The site poses a mixed chemical problem. It lies mostly on β-strands, where tryptophan and tyrosine rings sit among lysines and arginines, with loops and a helix at the margins. A binder has to cover nonpolar surface while also accommodating charged groups and exposed backbone that would otherwise bond with water. The target is an Arm DNA-binding domain-containing protein from Pseudomonas, possibly just one domain of it, and the binder is an 83-residue minibinder.

Target sequence: MANITDKAMKAKPGQTHKWMSEVAIWGHGSLLARITPSGDRLFYFQYTNETGKRYALPIGTYGAGDDSATMTLSDARQRAMELASLHKTGIKNIREHLESKETARIAARNAELARLDAERATAETS

Starting binder: SKEKQAAMKLILSAKNKDELKAIMRFLSERGLDDLKAISYDPDNDIVYFWNEDEKAFQQVDNEDDYKDQLKHFRKYAEREAAQ

Structure prediction before any mutation:
């Protein structure tokens, strides 16, 4: 399988969209990249869900990876491998799984913040 | 833009998957396919529709994918026209 390269990711935008791909785990997902005519350089994770439909889920924007807004090609490969490994364990709807985990994480954080507020109020009256 | 609205109208006029691909190839050759809700890969002849429910592009592999995804694109096109 042809691999995506930093040279390819840095190519000058053309008049058409340029899509590129490389397999993460055969049968369980691929890393995709897209260079738009407007100059956006975007990464996706491609997978097949439980109804047999193929999706390209956005996972980030190509860059230096030194801030939260961008990811290097190495970062993108690692992320694609993580998601493909998840798919291999039987989790076919990757987006739903990730959304469920994020909802649970937020709920846990909010519960902890409420607990700390209650502790602070109690300490102030003692 | 008027050019983007005309492109979207042309895309919505497709009657099947093959006609859609021909339209996207035509738009691509003229630099008119820079749309948010649809993308075309000319090297592999693949159309991707943005699916709002999945927050991801869906690849059009068959006629069922085409029919399923046209609903999402129509909503996008209506939103852009109302702007």
């Amino acid at each position: 399988m042809a691999n995506i390269t930093d040279k390819a990711m840095k190519a000058k935008p053309g008049q058409t969209h340029k899509w590129m791909s490389e397999v993460a785990i055969w049968g369980h997902g691929s890393l995709l990249a897209r260079i738009t005519p407007s100059g956006d350089r975007l990464f996706y994770f491609q997978y097949t869900n439980e109804t047999g439909k193929r999706y390209a889920l956005p996972i980030g924007t190509y860059g230096a990876g030194d801030d939260s807004a961008t990811m290097t090609l190495s970062d993108a490969r690692q992320r694609a491998m993580e998601l493909a490994s998840l798919h291999k364990t039987g989790i076919k709807n990757i987006r739903e799984h990730l959304e469920s985990k994020e909802t649970a994480r937020i709920a846990a954080r909010n519960a902890e913040l409420a607990r700390l507020d209650a502790e602070r109020a109690t300490a102030e009256t003692s | 833009s008027k050019e983007k609205q005309a492109a979207m109208k042309l895309i919505l006029s497709a009657k099947n998957k093959d006609e859609l691909k021909a339209i996207m190839r035509f738009l691509s050759e003229r630099g008119l396919d820079d749309l948010k809700a649809i993308s075309y890969d000319p090297d592999n002849d693949i159309v991707y529709f943005w699916n709002e429910d999945e927050k991801a592009f869906q690849q059009v592999d068959n006629e069922d994918d085409y029919k399923d995804q046209l609903k999402h694109f129509r909503k996008y096109a209506e939103r852009e026209a109302a702007q």

Every structure and binding effect described here is predicted by computation, not measured.

In the starting model, binder strand 1 lies against target W19, and strand 3 forms backbone hydrogen bonds with target R54 and A56. Several salt bridges surround this patch. Each candidate is made from, and compared with, the current lead, which at first is the starting design. Swaps always refer to binder residues.

## Candidate 1

G31→E, D41→N, A56→V and F57→W together give a large predicted loss. The model cannot place this binder reliably, so there are no new contacts to read. In the current lead, binder G31 grazes target Q15 and binder D41 rests on target W19. On strand 3, A56 meets target Y55 and L57, and F57 meets target R34 and Y44. Enlarging both strand neighbours may crowd the interface, but no single swap can be blamed.

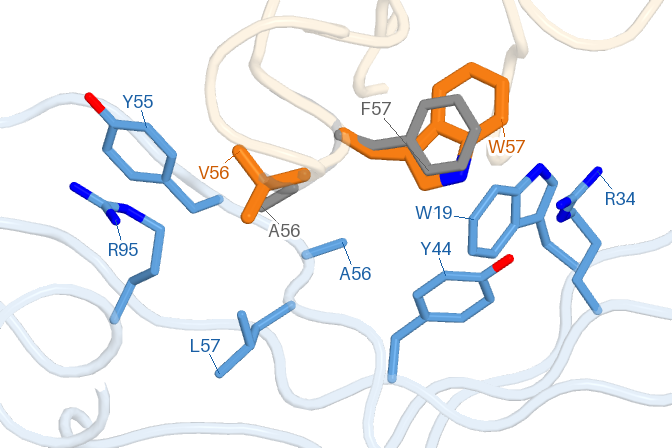
F57→W and A56→V near target W19, R34, Y44, Y55 and L57, with old side chains in gray, new ones in orange and target residues in blue. In every panel, a dashed line is a polar contact in that particular model; the discussion ignores those that don't recur across predictions.

## Candidate 2

E54→K is predicted to impair binding. The loop glutamate lies against target Y55 and holds target R95 through a salt bridge and a backbone hydrogen bond. Lysine keeps the Y55 contact but gives up R95, pairing with target E96 instead. That pair, and an added hydrogen bond from binder Q59 to target R54, apparently do not make up for leaving the arginine.

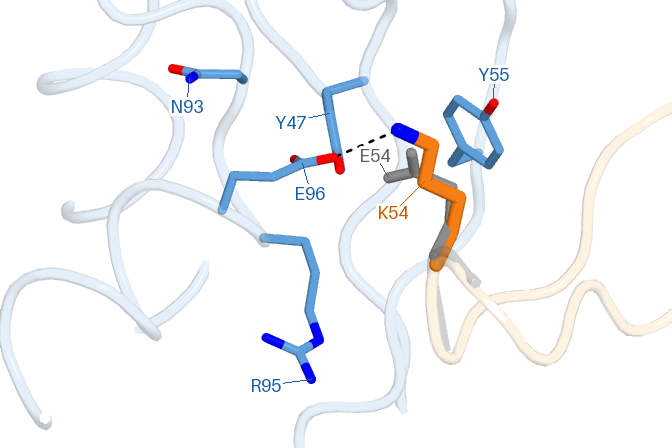
E54→K with target Y55, R95 and E96.

## Candidate 3

With D33→K, D41→V, K55→G and A56→G, the design is far less likely to bind, by the model. Position 33 loses its backbone hydrogen bond to target H17, while V41 still rests on target W19. The glycines give up the salt bridge to target E99 and the packing against target Y55 and L57, and may also loosen strand 3. Elsewhere, binder N51 gains contact with target Y55, but binder D43 parts from target K18.

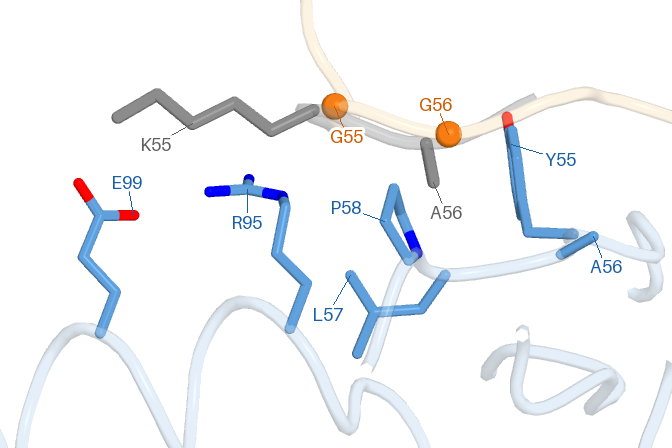
A56→G and K55→G with target Y55, L57, P58, R95 and E99.

## Candidate 4

D65→N brings a predicted loss. The aspartate, on helix 3, forms a salt bridge with target K53, whereas asparagine makes no lasting contact. The two side chains are nearly the same shape, so the negative charge is probably what counts beside this lysine.

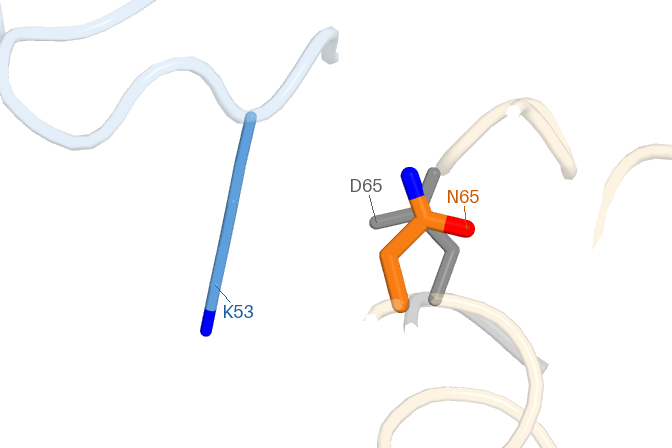
D65→N with target K53.

## Candidate 5

A56→V, this time alone, is predicted to impair binding. Valine keeps alanine's contacts with target Y55 and L57 and also reaches target R95, but binder E54 no longer lies against target Y55. The branched side chain seems to gain its extra contact by displacing a neighbour, which suggests a space already well filled by a methyl group.

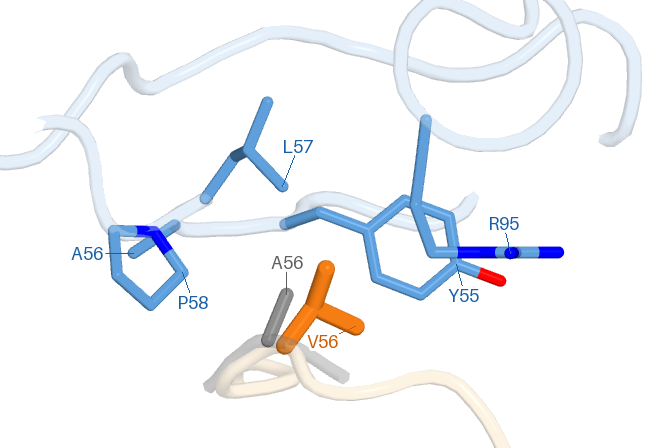
A56→V with target Y55, L57 and R95.

## Candidate 6

Combining P42→N, N51→I, E54→W and F57→M produces a large predicted loss. Positions 42 and 51 have little contact before or after. Tryptophan lies against target Y55 and R95 but makes neither of glutamate's polar links to the arginine. Methionine keeps the backbone bond to target A56 and the contact with target Y44, while shifting from target R34 toward W19.

The changes spread: binder D33 and S39 lose their hydrogen bonds, and binder Y40 and Y48 gain others. The missing acid at 54 is one plausible contributor.

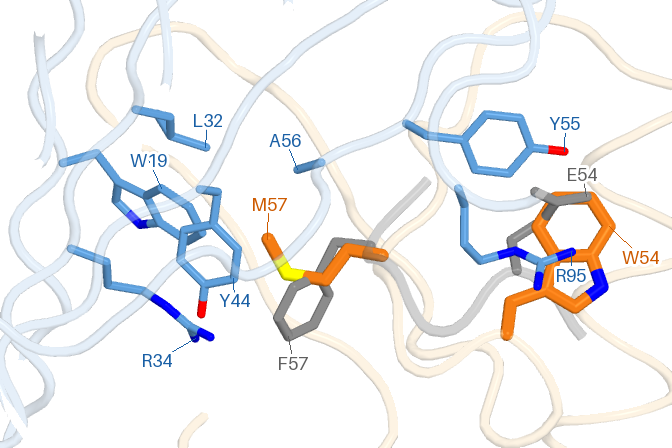
F57→M and E54→W with target W19, R34, Y44, Y55, A56 and R95.

## Candidate 7

D34→E, K55→G, Q59→D and D68→S are predicted to impair binding severely. Position 34 still touches target P37, and position 68 gives up only a faint contact with target K53. G55 cannot bridge to target E99. Aspartate at 59 gains a salt bridge with target R54, but loses glutamine's backbone bond to that residue and its hydrogen bond to target Q46. Weaker strand pairing may outweigh the added charge pair.

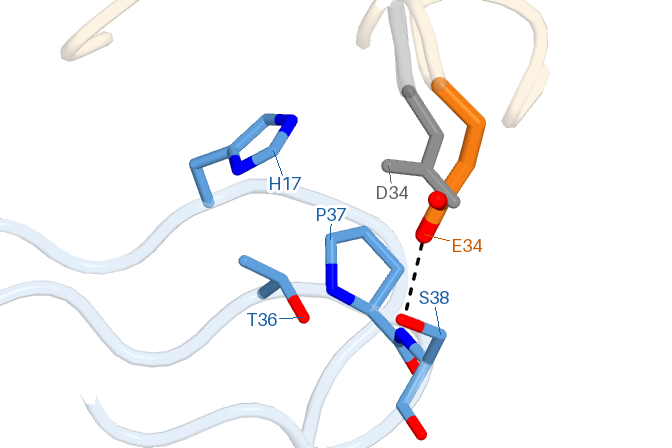
D34→E with target H17, T36, P37 and S38.

## Candidate 8

Q5→L, S28→A, H72→Y and R74→E give a predicted gain. On helix 2, alanine settles against target T16, which serine only brushed. The other swaps lie on helices 1 and 3 and have no steady target contact in either form. Alanine favors helices and suits threonine's methyl group, and R74→E makes the binder more negative opposite a basic site, but neither effect is isolated. All four swaps carry forward into the new lead.

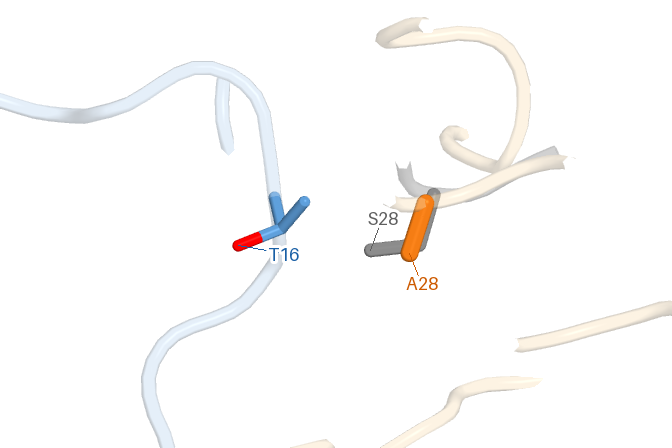
S28→A with target T16.

## Candidate 9

For E54→T, the model predicts a large loss. Threonine still lies against target Y55 and keeps the backbone hydrogen bond to target R95, and binder Q58 gains a hydrogen bond to target Y55. What disappears is the salt bridge. As with lysine at this position, the likeliest cost is leaving target R95 without its acidic partner.

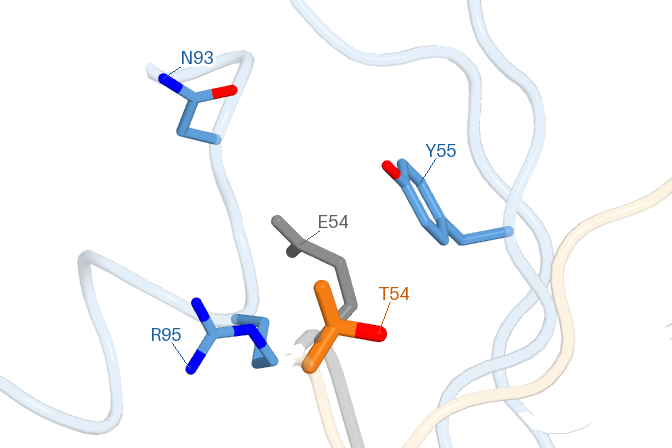
E54→T with target Y55, N93 and R95.

## Candidate 10

Q58→M leaves predicted binding about the same. In the current lead this strand 3 glutamine lies against target K53 and Y55, and methionine does likewise. The contact seems to need a flexible side chain of about this length more than an amide. The lead keeps Q58.

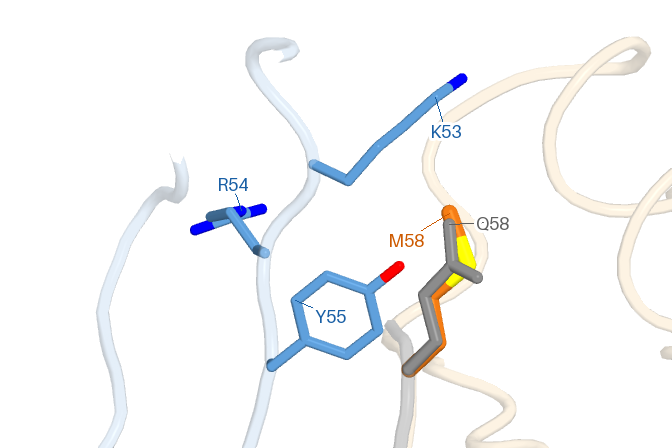
Q58→M with target K53, R54 and Y55.

## Candidate 11

S39→F makes the design less likely to bind, by the model. Serine, on strand 1, both touches and hydrogen-bonds to target W19. Phenylalanine covers target W19 and R34 but cannot supply that bond, and binder F57 loses its own contact with target R34. Binder Y48 gains contacts with target Q46 and A56, while binder Q58 leaves target K53. Extra nonpolar bulk seems a poor exchange for a polar bond here.

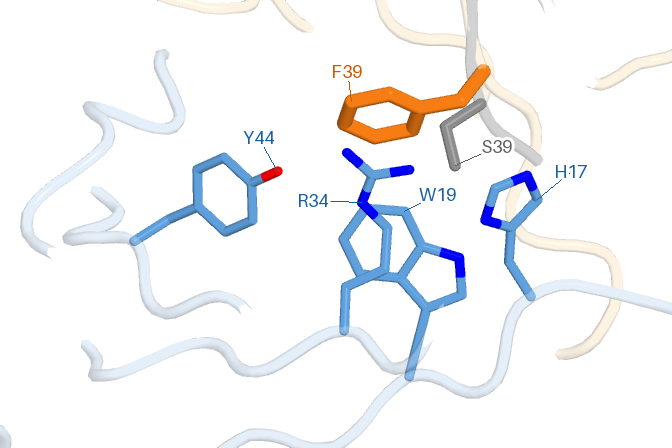
S39→F with target H17, W19, R34 and Y44.

## Candidate 12

E54→V gives a large predicted loss. Position 54 leaves target Y55 and R95 altogether, turning up against target W19 with a backbone hydrogen bond to target Q46. A move that far implies a different docking arrangement, and suggests that the glutamate helps set the binder's position on the target.

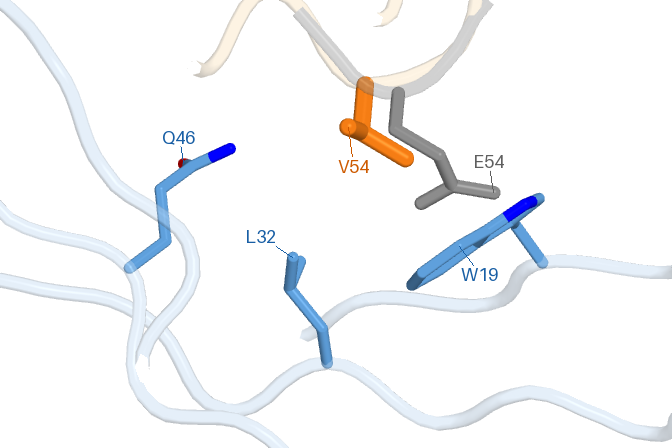
E54→V with target W19, L32 and Q46, the old binder laid onto the new pose.

## Candidate 13

With S39→H, predicted binding is essentially unchanged. Like phenylalanine, histidine lies against target W19 and R34, drops serine's hydrogen bond and takes binder F57 away from the arginine. However, its polar ring hydrogen-bonds to target R34, and backbone bonds appear from binder Y40 to target W19 and from binder D53 to target R95. These may offset the loss, so a ring seems tolerable if it can hydrogen-bond. The lead keeps S39.

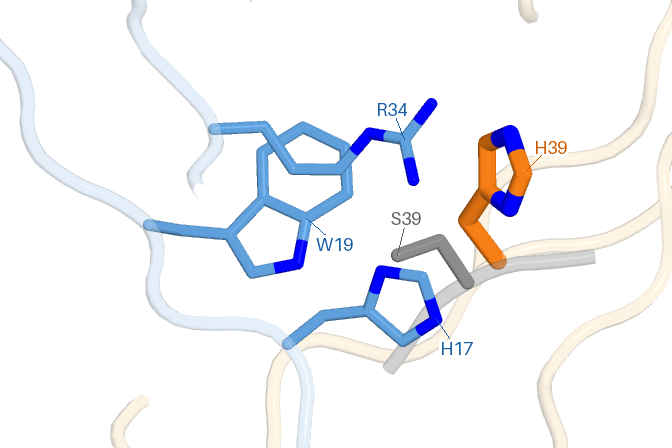
S39→H with target H17, W19 and R34.

## Candidate 14

R30→D, G31→V, F57→L and Q59→E are predicted to impair binding greatly. Neither D30 nor V31 engages the target. Leucine keeps the backbone bond to target A56 but, like methionine, trades target R34 for W19. Glutamate at 59 keeps its backbone bond and adds a salt bridge to target R54, yet loses target Q46.

Binder D61 also loses its bridge to target R54, so the new acid may merely replace an existing partner. Binder S39 loses its hydrogen bond too, and fresh packing by binder E29 and D33 appears insufficient to compensate.

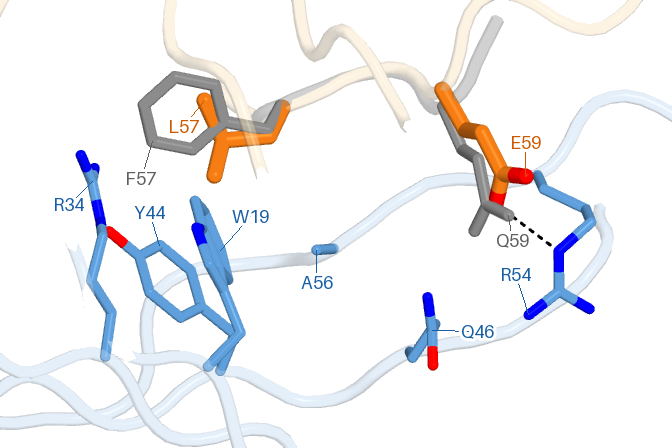
F57→L and Q59→E with target W19, R34, Y44, Q46, R54 and A56.

## Candidate 15

N51→Y results in a large predicted loss. Both side chains only graze target Y55 from strand 2. The one interaction lost is a salt bridge that binder D68 makes with target K53 in the current lead. The contacts hardly explain so large an effect; the asparagine may support the binder's own turn into strand 3.

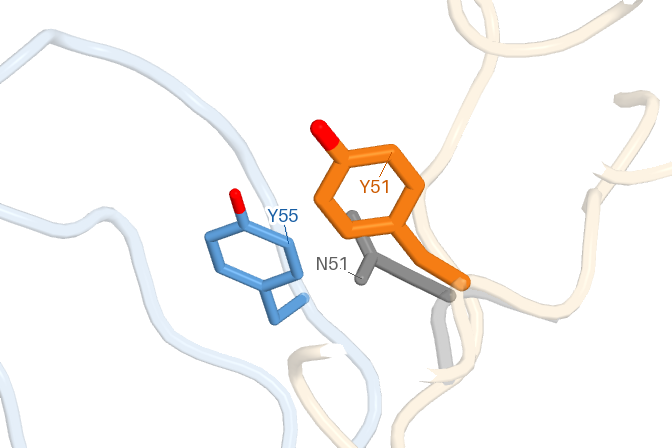
N51→Y with target Y55.

## Candidate 16

After G31→I, E54→F, A56→L and F57→S, the design is much less likely to bind, by the model. No dependable pose emerges. The swaps remove the acid facing target R95, enlarge the alanine beside target Y55 and L57, and delete the ring against target R34 and Y44. The first two echo single swaps with predicted losses, though their shares here are unknown.

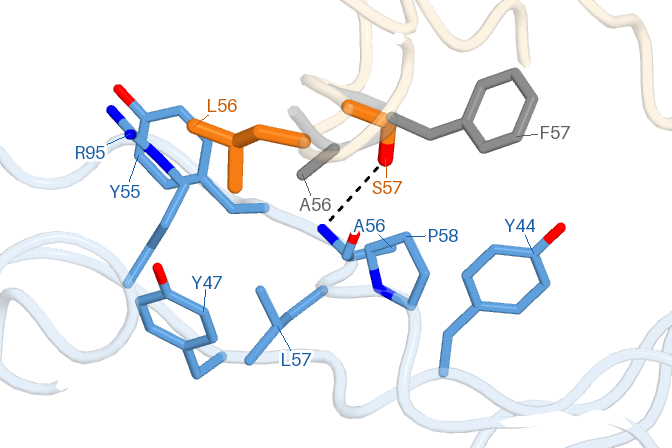
A56→L and F57→S with target Y44, Y55, A56, L57, P58 and R95.

## Candidate 17

E29→S, L35→E, Y40→F and D43→Y are predicted to impair binding. Positions 29 and 35 lose faint contacts with target Q15 and H17, respectively, and position 40 stays marginal. The clearest change is at 43, where tyrosine abandons the salt bridge to target K18 and finds nothing in its place. That may explain the result, although a charge at 35 could also disturb the binder's fold.

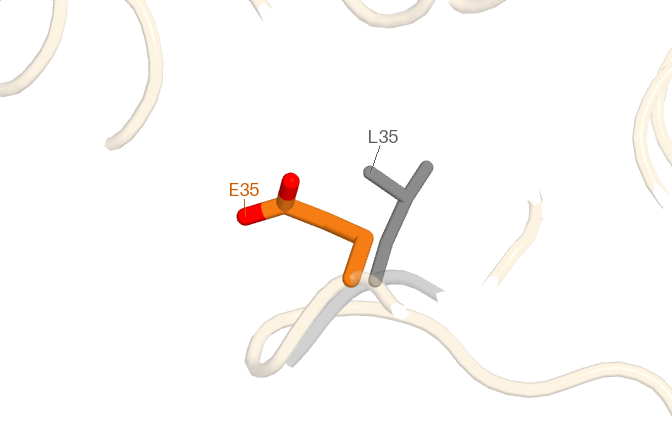
L35→E, with no target residue close enough to be drawn.

## Candidate 18

Q69→M is predicted to improve binding. Neither residue at this helix 3 position makes steady contact with the target, and the only interface change is that binder Q58 leaves target K53. The contacts do not account for the gain. Methionine may pack better within the binder and steady its binding face. The swap is kept.

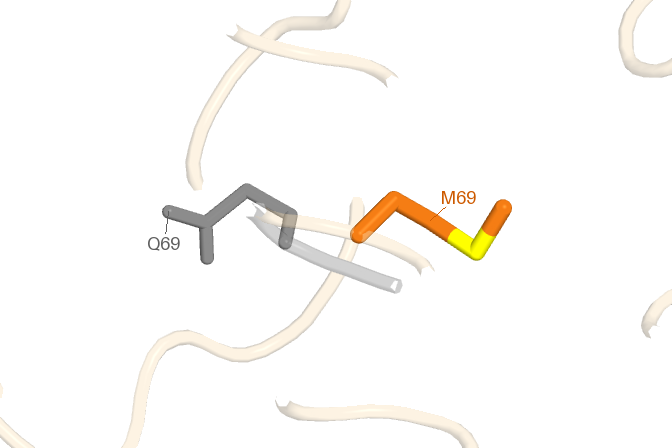
Q69→M, with no target residue near enough to be shown.

## The resulting design

Candidate 18 is the best overall, carrying Q5→L, S28→A, Q69→M, H72→Y and R74→E. It shows a large predicted gain over the start, and its interface is modelled with confidence.

Final binder: SKEKLAAMKLILSAKNKDELKAIMRFLAERGLDDLKAISYDPDNDIVYFWNEDEKAFQQVDNEDDYKDMLKYFEKYAEREAAQ

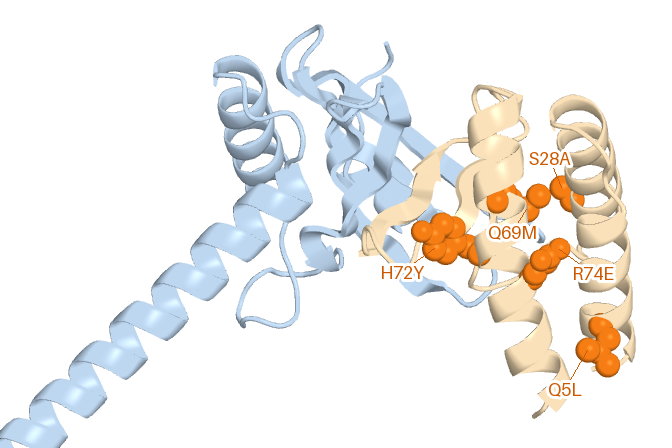
The whole final complex, with the target in pale blue, the binder in pale orange and side chains that differ from the start as orange spheres.

## What this target wants from a binder

The predictions favor keeping strand 3 paired with the target backbone, through binder F57 to target A56 and binder Q59 to target R54. Phenylalanine at 57 covers target R34 and Y44, and glutamine at 59 also bonds to target Q46, though both were changed only in combinations. Alanine suits position 56 better than valine, while 58 accepts glutamine or methionine.

The clearest side-chain preference is for glutamate at 54, facing target R95. Other binder acids meet the remaining basic residues: D43 pairs with target K18, D61 with target R54, and a helix 3 aspartate with target K53 (D65 at the start, D68 in the final model).

Target W19 is covered by binder S39, D41 and Y48, with position 39 favoring a side chain that can hydrogen-bond. Binder D34 and W50 rest on target P37 and P58, respectively.

The predictions argue against neutralizing E54 or D65, reversing the charge at 54, and placing valine at 56, phenylalanine at 39 or tyrosine at 51. They favor preserving the central contacts and refining the binder's helices, where all the retained swaps lie.